The target is an HNH endonuclease from Hyphomicrobiales, or possibly one domain of it. The site is a surface of strands and loops, largely toward its C-terminal end, and the binder is a nanobody.

Target sequence: MTQSLDEILEILREAINTRKQVTGMSNNYYREFCPHVLGRKGNAWHVHVWQFAGESERGGIPDWRCYDLANLYQLKLRDGDWQRGHTKGLGSQTCVKIIDTVVAPEFAAVIRSY

Starting nanobody: QVQLVESGGGLVQAGGSLRLSCAASGRTFGILFTGWFRQAPGKEREFVAVVTGGNGLTDYAHSVKGRFTISRDNAKNTVYLQMNSLKPEDTAVYYCAVLERFNADLEFDYWGQGTQVTVSS

Computed backbone of the complex, before any changes:
Amino acid sequence: MTQSLDEILEILREAINTRKQVTGMSNNYYREFCPHVLGRKGNAWHVHVWQFAGESERGGIPDWRCYDLANLYQLKLRDGDWQRGHTKGLGSQTCVKIIDTVVAPEFAAVIRSY
Amino acid sequence: QVQLVESGGGLVQAGGSLRLSCAASGRTFGILFTGWFRQAPGKEREFVAVVTGGNGLTDYAHSVKGRFTISRDNAKNTVYLQMNSLKPEDTAVYYCAVLERFNADLEFDYWGQGTQVTVSS
């Protein structure tokens, strides 16, 4: 199945905005993930995600990943538990420099405890 | 390193309006959330409003919903809090803060020094 960049962007935006899981391929590995931040780094589109299942060359699932949209295909939305991820990994996300979409602040309720 | 400077606080009568500004400088790319918080004397600091980078989604504390509006001007690296229908219980020091990390703890990374808002009856 060939997906255009626009189709991939719409799937990722919907997943972020409605907190859906995504399944699909990145660099020929099957992935299951919750995307959190979509945007650009230079001229390339990237997505910062919490990969909670599937495969990775390096192992270490679940973990944060930065996918280049040029390497994504066969993406599908899926209902399921939203996973926020953990603090392990990068303190500041560096995957995306120009932000298109960030997951809605479910954090507003958590922020109130601050 | 991000530096945040709040402005626009002051004294206003109940029912009045103020607009707070939070100007960011330094490394401002990659900011996920910008939020407003407030702390009244003798109380814990509490959440007021938040806006997401890029897509501009917002959320509010229940006590201010419908009265306060958070917005962004990306060209100026500035976030605003429009406060309408102010009440004496809105009296507090208002802080802006930014979050760059995506984690379950959601501790905001950088904070401004605050601006006083006083609402008289």

Every structure and outcome here is computed, and none is measured. Residues are numbered sequentially along each chain, not by an antibody scheme.

Initially, the nanobody's CDR1 meets target V37, Q93, I99, V102 and P105, its CDR2 lies along target T101 to P105, and its framework and CDR3 cover target V110, I111 and Y114. Each round makes substitutions in the baseline, the best nanobody so far.

## Round 1

What happens with N55L in CDR2 and L106V in CDR3?

Result: Predicted affinity decreases, and the baseline stays. N55 rests on target T101 and hydrogen-bonds to the V102 backbone, while binder L106 contacts target V110. Leucine cannot make that side-chain bond and valine has less reach. Either could matter, but the variant cannot be placed reliably.

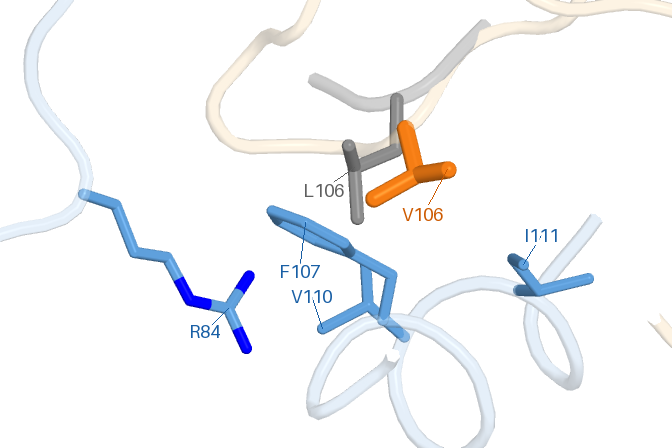
L106V, overlaid on the earlier pose near target V110 and I111, with the old side chain gray, the new one orange and target residues blue. Dashes in these pictures mark polar contacts in a single prediction; the description keeps to bonds found in a majority of the models.

## Round 2

What does A104P in CDR3 do alone?

Result: It is predicted to be neutral and is not kept. Alanine has no consistent partner, whereas proline reaches target T87. The added contact apparently counts for little here.

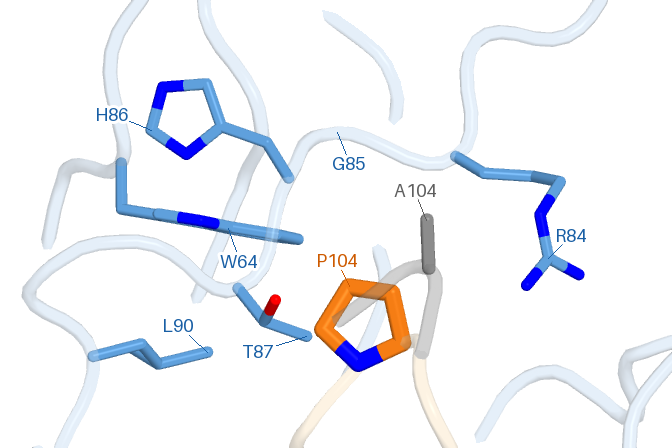
A104P beside target W64, H86, T87 and L90.

## Round 3

What if A104P comes with L32M in CDR1 and D59V in CDR2?

Result: Predicted affinity increases, and all three are carried forward. P104 now nestles against target W64, H86, T87 and L90, with a backbone hydrogen bond to R84. Neighboring binder D105 gains a salt bridge to target R84 and a hydrogen bond to T87.

M32 keeps target V37 and I99 but loses Q93, and binder T52 leaves target P105. V59 reaches target F107, a nonpolar partner the aspartate did not engage. Since proline alone is neutral, the gain seems to need one or both companions.

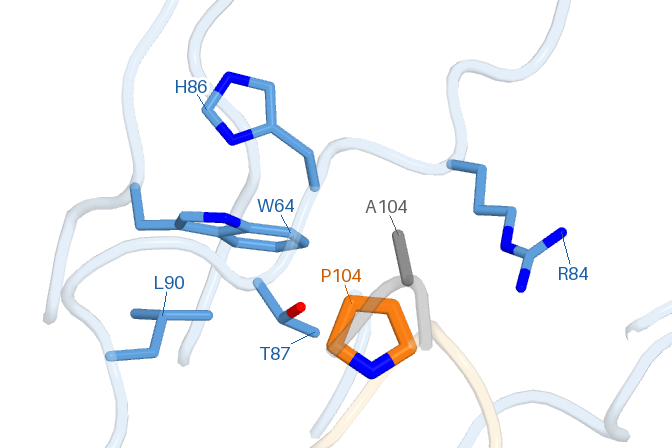
A104P near target W64, R84, H86, T87 and L90, with the old binder overlaid on the new pose.

## Round 4

How does F29D in CDR1 fare?

Result: This substitution is predicted to be beneficial and joins the baseline. Phenylalanine only grazes target K97. Aspartate sits against target I98 and forms a backbone-to-backbone hydrogen bond with I99, at a target strand. The nearby positive K97 may also favor an acid. The gain comes even though binder F102 loses target H36 and V37, and P104 loses W64.

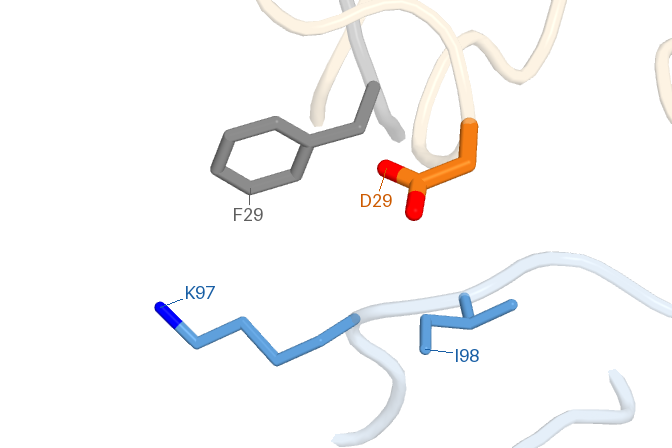
F29D beside target K97 and I98.

## Round 5

What follows from F102L and F108A, both in CDR3?

Result: Predicted affinity decreases sharply, so neither is kept. Binder F102 only brushes target L90 and G91, F108 has no lasting partner, and the variant has no dependable placement. These contacts do not explain the loss, though the rings may support the loop's shape.

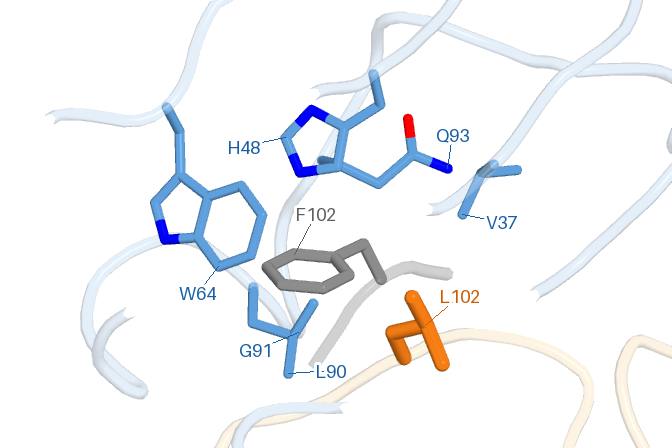
F102L among target V37, W64, L90 and Q93.

## Round 6

What about G53L and V59D in CDR2, with D105L in CDR3?

Result: The set is predicted to be strongly deleterious and is dropped. G53 lies close to target I99, D100 and V102, where leucine may not fit. V59 skims target A104 and P105, a poor setting for a charge, and D105 skims target R112. With the new binding geometry uncertain, the cause remains open.

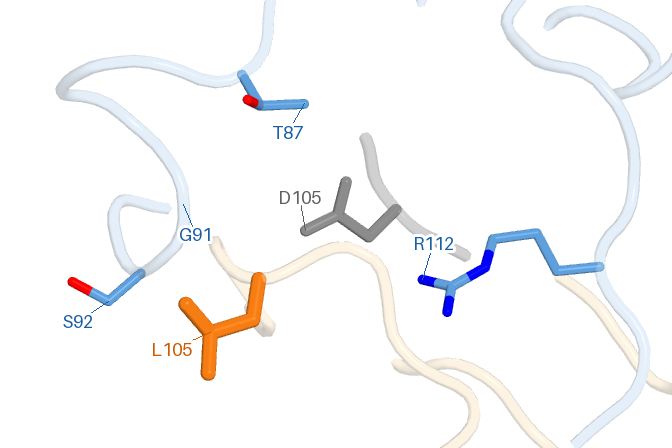
D105L near target T87 and R112, overlaid on the earlier pose.

## Round 7

How do I31E in CDR1 and L57F in CDR2 affect the design?

Result: Predicted affinity decreases greatly, leaving the baseline unchanged. I31 lightly touches target I99, and L57 rests on target A104. A charge beside the first or a bulky ring against the second could be unfavorable, but no trustworthy complex emerges to distinguish them.

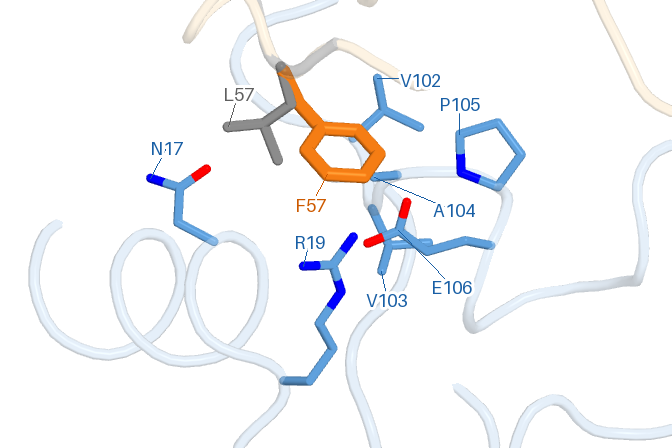
L57F near target N17, V102 and A104, overlaid on the earlier pose.

## Round 8

What comes of F33V in CDR1, G54Y in CDR2 and D105N in CDR3?

Result: Together they are predicted to be highly deleterious and are discarded. Valine shrinks the side chain covering target V102 and P105, tyrosine adds bulk near target I99 and D100, and asparagine removes a charge near target R112. The variant's position is unresolved, and no single substitution can be blamed.

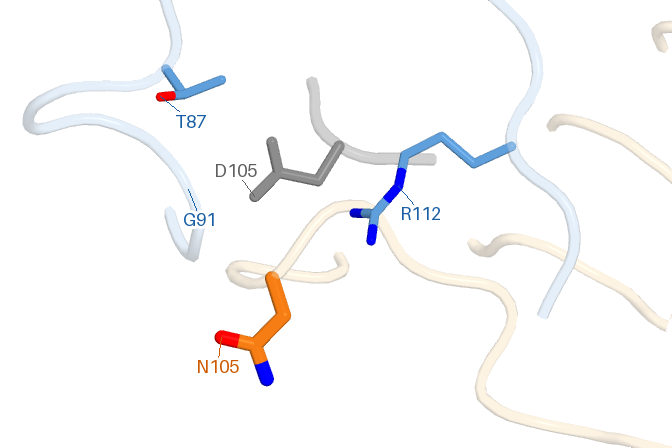
D105N near target T87, G91 and R112, overlaid on the earlier pose.

## Round 9

What is the effect of L57G and V59A in CDR2?

Result: A large decrease in predicted affinity rules out the pair. L57 covers target A104, and V59 sits at the edge of target A104 and P105. The variant cannot be positioned with confidence, plausibly because trimming both removes nonpolar cover from this patch.

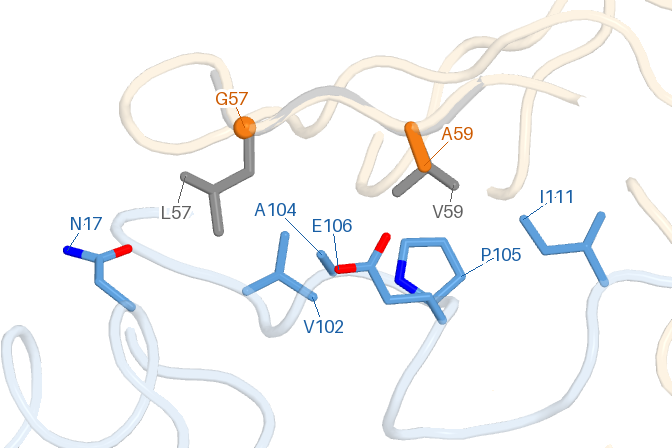
V59A and L57G near target A104 and P105, overlaid on the earlier pose.

## Round 10

How does D105I in CDR3 perform?

Result: It is predicted to be deleterious, so aspartate stays. Isoleucine makes fuller contact with target R112, and binder R101 gains target S92. Added contact is evidently not enough, perhaps because an acid suits the arginine's surroundings better.

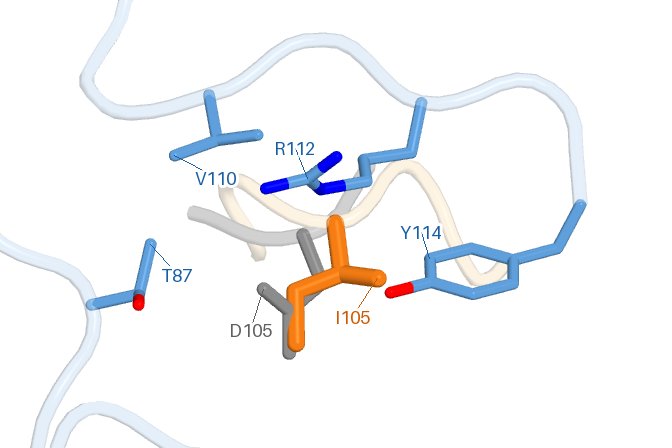
D105I beside target T87 and R112.

## Round 11

What happens with G54V in CDR2 and N103Y in CDR3?

Result: Predicted affinity decreases steeply, and both are set aside. G54 has only marginal contact with target I99 and D100, as does N103 with target G91. Larger side chains might crowd the interface or distort the loops, but the modelled complex is too uncertain to tell.

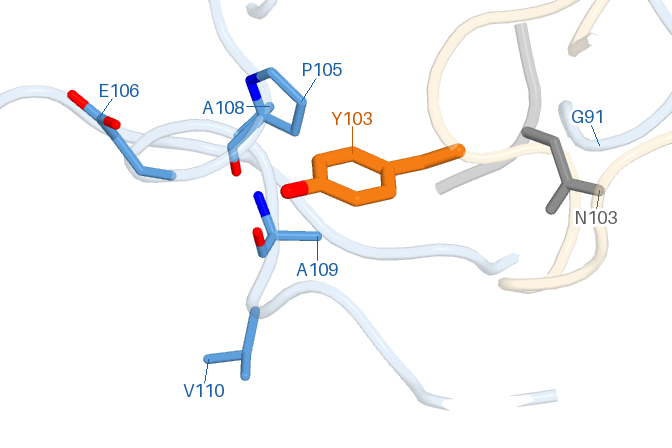
N103Y near target G91 and P105, overlaid on the earlier pose.

## Round 12

What about F33S in CDR1, N55S in CDR2 and L106I in CDR3?

Result: This combination is predicted to be severely deleterious and is not adopted. F33 covers target V102 and P105, and L106 meets target P105 and I111. N55 contacts target T101 and hydrogen-bonds to N17 and the backbones of D100 and V102. The serines may be too short to replace these interactions, although no reliable arrangement is available to check.

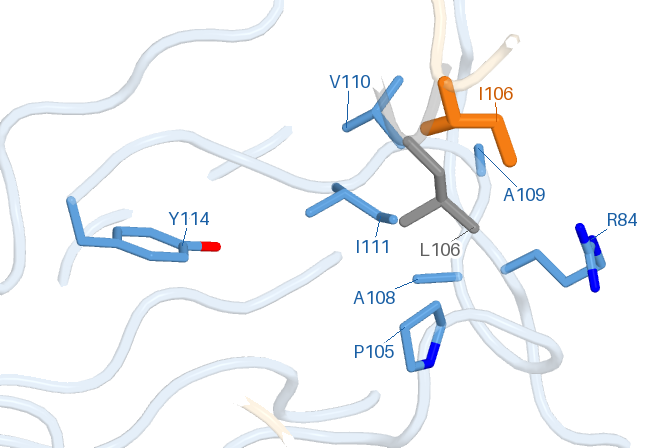
L106I near target P105, V110 and I111.

## Round 13

What does L106Y in CDR3 do?

Result: Predicted affinity increases, and Y106 enters the baseline. Leucine contacts target P105 and I111, while tyrosine spans P105 and R84. An aromatic ring can lie against both proline and arginine, which may explain the preference. Binder F102 also regains target V37, and D105 again touches and hydrogen-bonds to target T87.

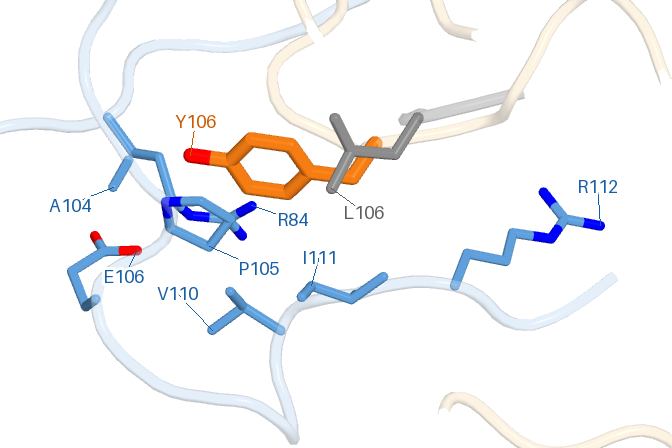
L106Y among target R84, P105 and I111.

## Round 14

How does G54Y in CDR2 fare on its own?

Result: Tyrosine is predicted to be strongly deleterious, and glycine remains. Glycine skirts target I99 and D100, whereas tyrosine only brushes target N17 and T101, with the nanobody bound differently. The turn probably needs glycine's small size or backbone freedom. This could also contribute to the losses in rounds 8 and 11.

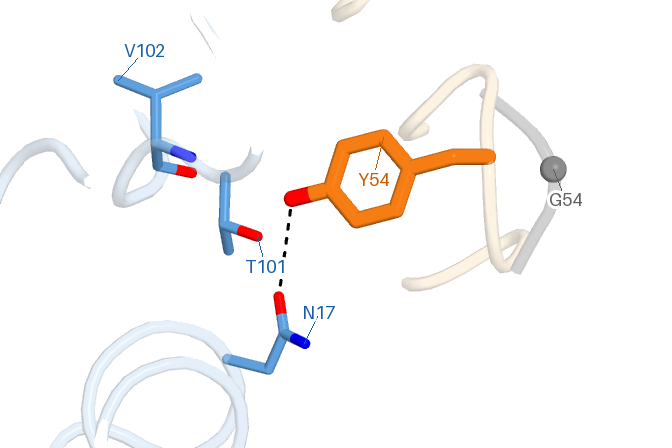
G54Y near target N17, T101 and V102, with the old binder overlaid on the new pose.

## Round 15

What follows from N55F in CDR2 with P104Y and Y106M in CDR3?

Result: Predicted affinity decreases drastically, and the baseline stands. Phenylalanine cannot reproduce N55's hydrogen bonds to target N17 and V102. Tyrosine replaces a compact proline fitted against target W64, T87 and L90, and methionine removes the ring between target R84 and P105. Any of these could contribute, as the variant finds no convincing placement.

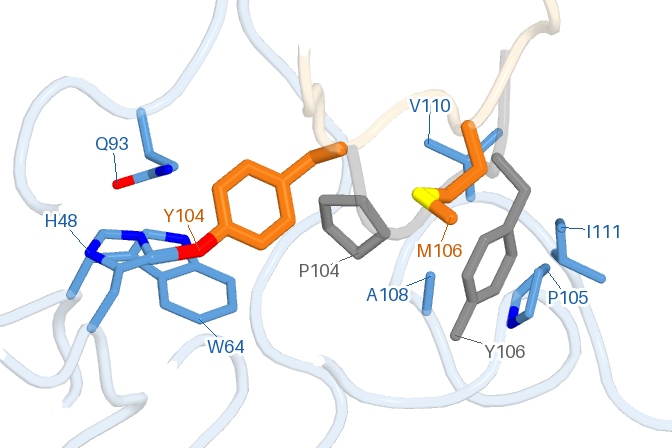
P104Y and Y106M near target W64, P105 and I111.

## Round 16

What is the effect of F33M in CDR1 and G56D in CDR2?

Result: The pair is predicted to be beneficial and becomes the baseline. M33 keeps target P105 but gives up V102, which binder T52 also loses. Neither glycine nor aspartate at position 56 engages the target consistently. The contacts do not explain the gain, and neither substitution can take the credit alone.

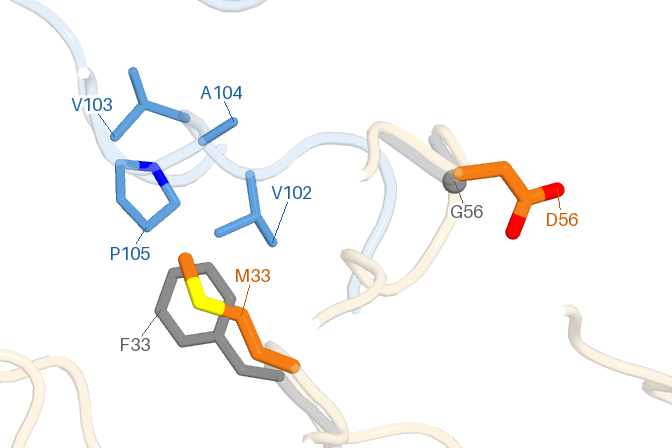
F33M and G56D with target V102, A104 and P105.

## Round 17

What does D29N in CDR1 do?

Result: Predicted affinity decreases sharply, so D29 is retained. Asparagine only grazes target K97, I98 and I99, losing the close contact with I98 and the backbone bond to I99. Because the two side chains are similar in shape, the negative charge probably helps hold this loop in place, consistent with aspartate also outperforming phenylalanine.

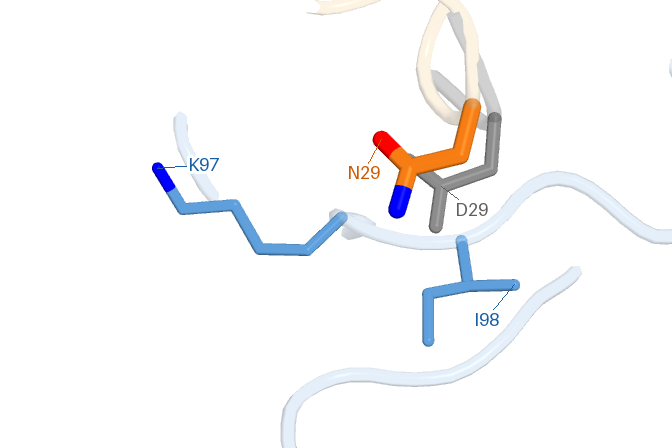
D29N beside target K97 and I98.

## Round 18

What if D29N is combined with E100V and E107R in CDR3?

Result: The trio is predicted to be highly deleterious and is rejected. N29 again lacks the bond to target I99, and binder position 100 has no regular partner either way. E107's salt bridge with target R112 gives way to neighboring positive charges, although R107 touches target R112 and Y114. Binder R45 and W111 gain target S113, while V59 loses target A108.

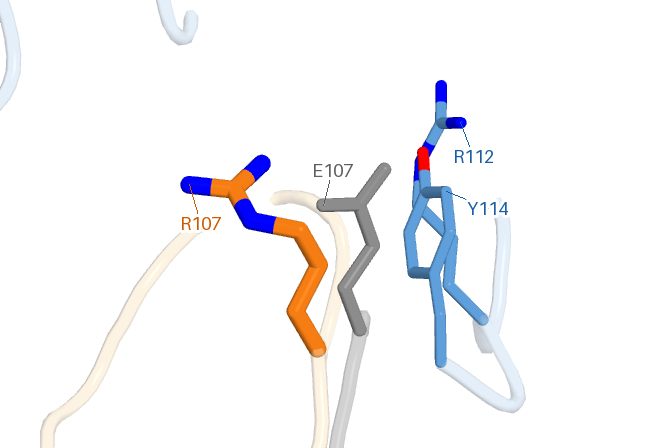
E107R beside target R112 and Y114.

## Round 19

How do D29N and E107R fare without E100V?

Result: Again predicted affinity decreases greatly, and the baseline holds. The nanobody shifts, N29 loses consistent contact, and R107 still faces the like charge of target R112. Binder M32 leaves target V37 and V102, and F47 leaves A108, while M33 gains V102 and V59 gains A104. Repulsion is plausible, but D29N alone causes a large loss, so the cost of E107R is unknown.

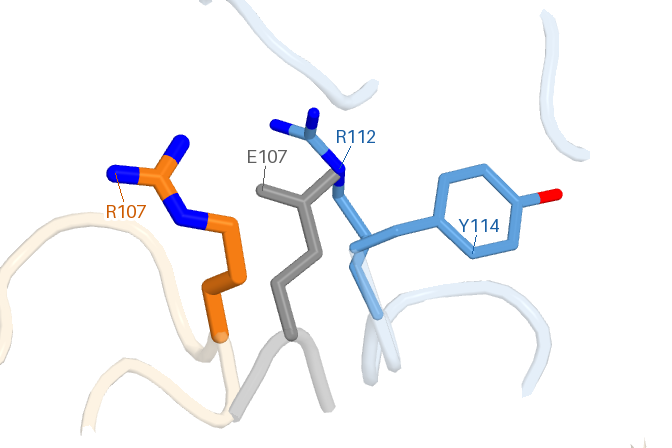
E107R near target R112 and Y114, with the old binder overlaid on the new pose.

## What the predictions favor

The best design comes from round 16 and carries F29D, L32M, F33M, G56D, D59V, A104P and L106Y. Its predicted affinity is far above the start's, and its interface is modelled with confidence.

Final nanobody: QVQLVESGGGLVQAGGSLRLSCAASGRTDGIMMTGWFRQAPGKEREFVAVVTGGNDLTVYAHSVKGRFTISRDNAKNTVYLQMNSLKPEDTAVYYCAVLERFNPDYEFDYWGQGTQVTVSS

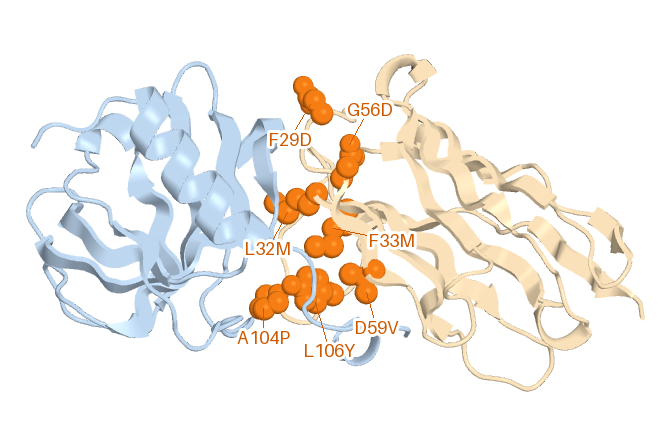
The whole final complex, with the target pale blue, the binder pale orange and side chains that differ from the start as orange spheres.

Single substitutions give the clearest guidance. The predictions favor aspartate at binder position 29 beside target I98 and I99, glycine at 54, aspartate over isoleucine at 105, and tyrosine over leucine at 106, which finally lies against target P105, V110 and I111.

The remaining preferences rest on contacts and combined substitutions. Nonpolar side chains suit the target's nonpolar patches: binder M32 on V37, I99 and V102, M33 on P105, L57 on A104, V59 on F107 and A108, and framework F37 and F47 on I111. In CDR3, aromatic F102 meets target H36, V37 and W64, while compact P104 fits between W64 and the loop from R84 to L90. Binder N55 supplies hydrogen bonds to target N17 and the V102 backbone, and acidic E107 pairs with target R112.

The predictions argue against neutralizing binder position 29, adding bulk at 54 or putting a nonpolar side chain at 105. More tentatively, they discourage replacing N55, trimming 57 and 59 together, or placing a positive charge opposite target R112.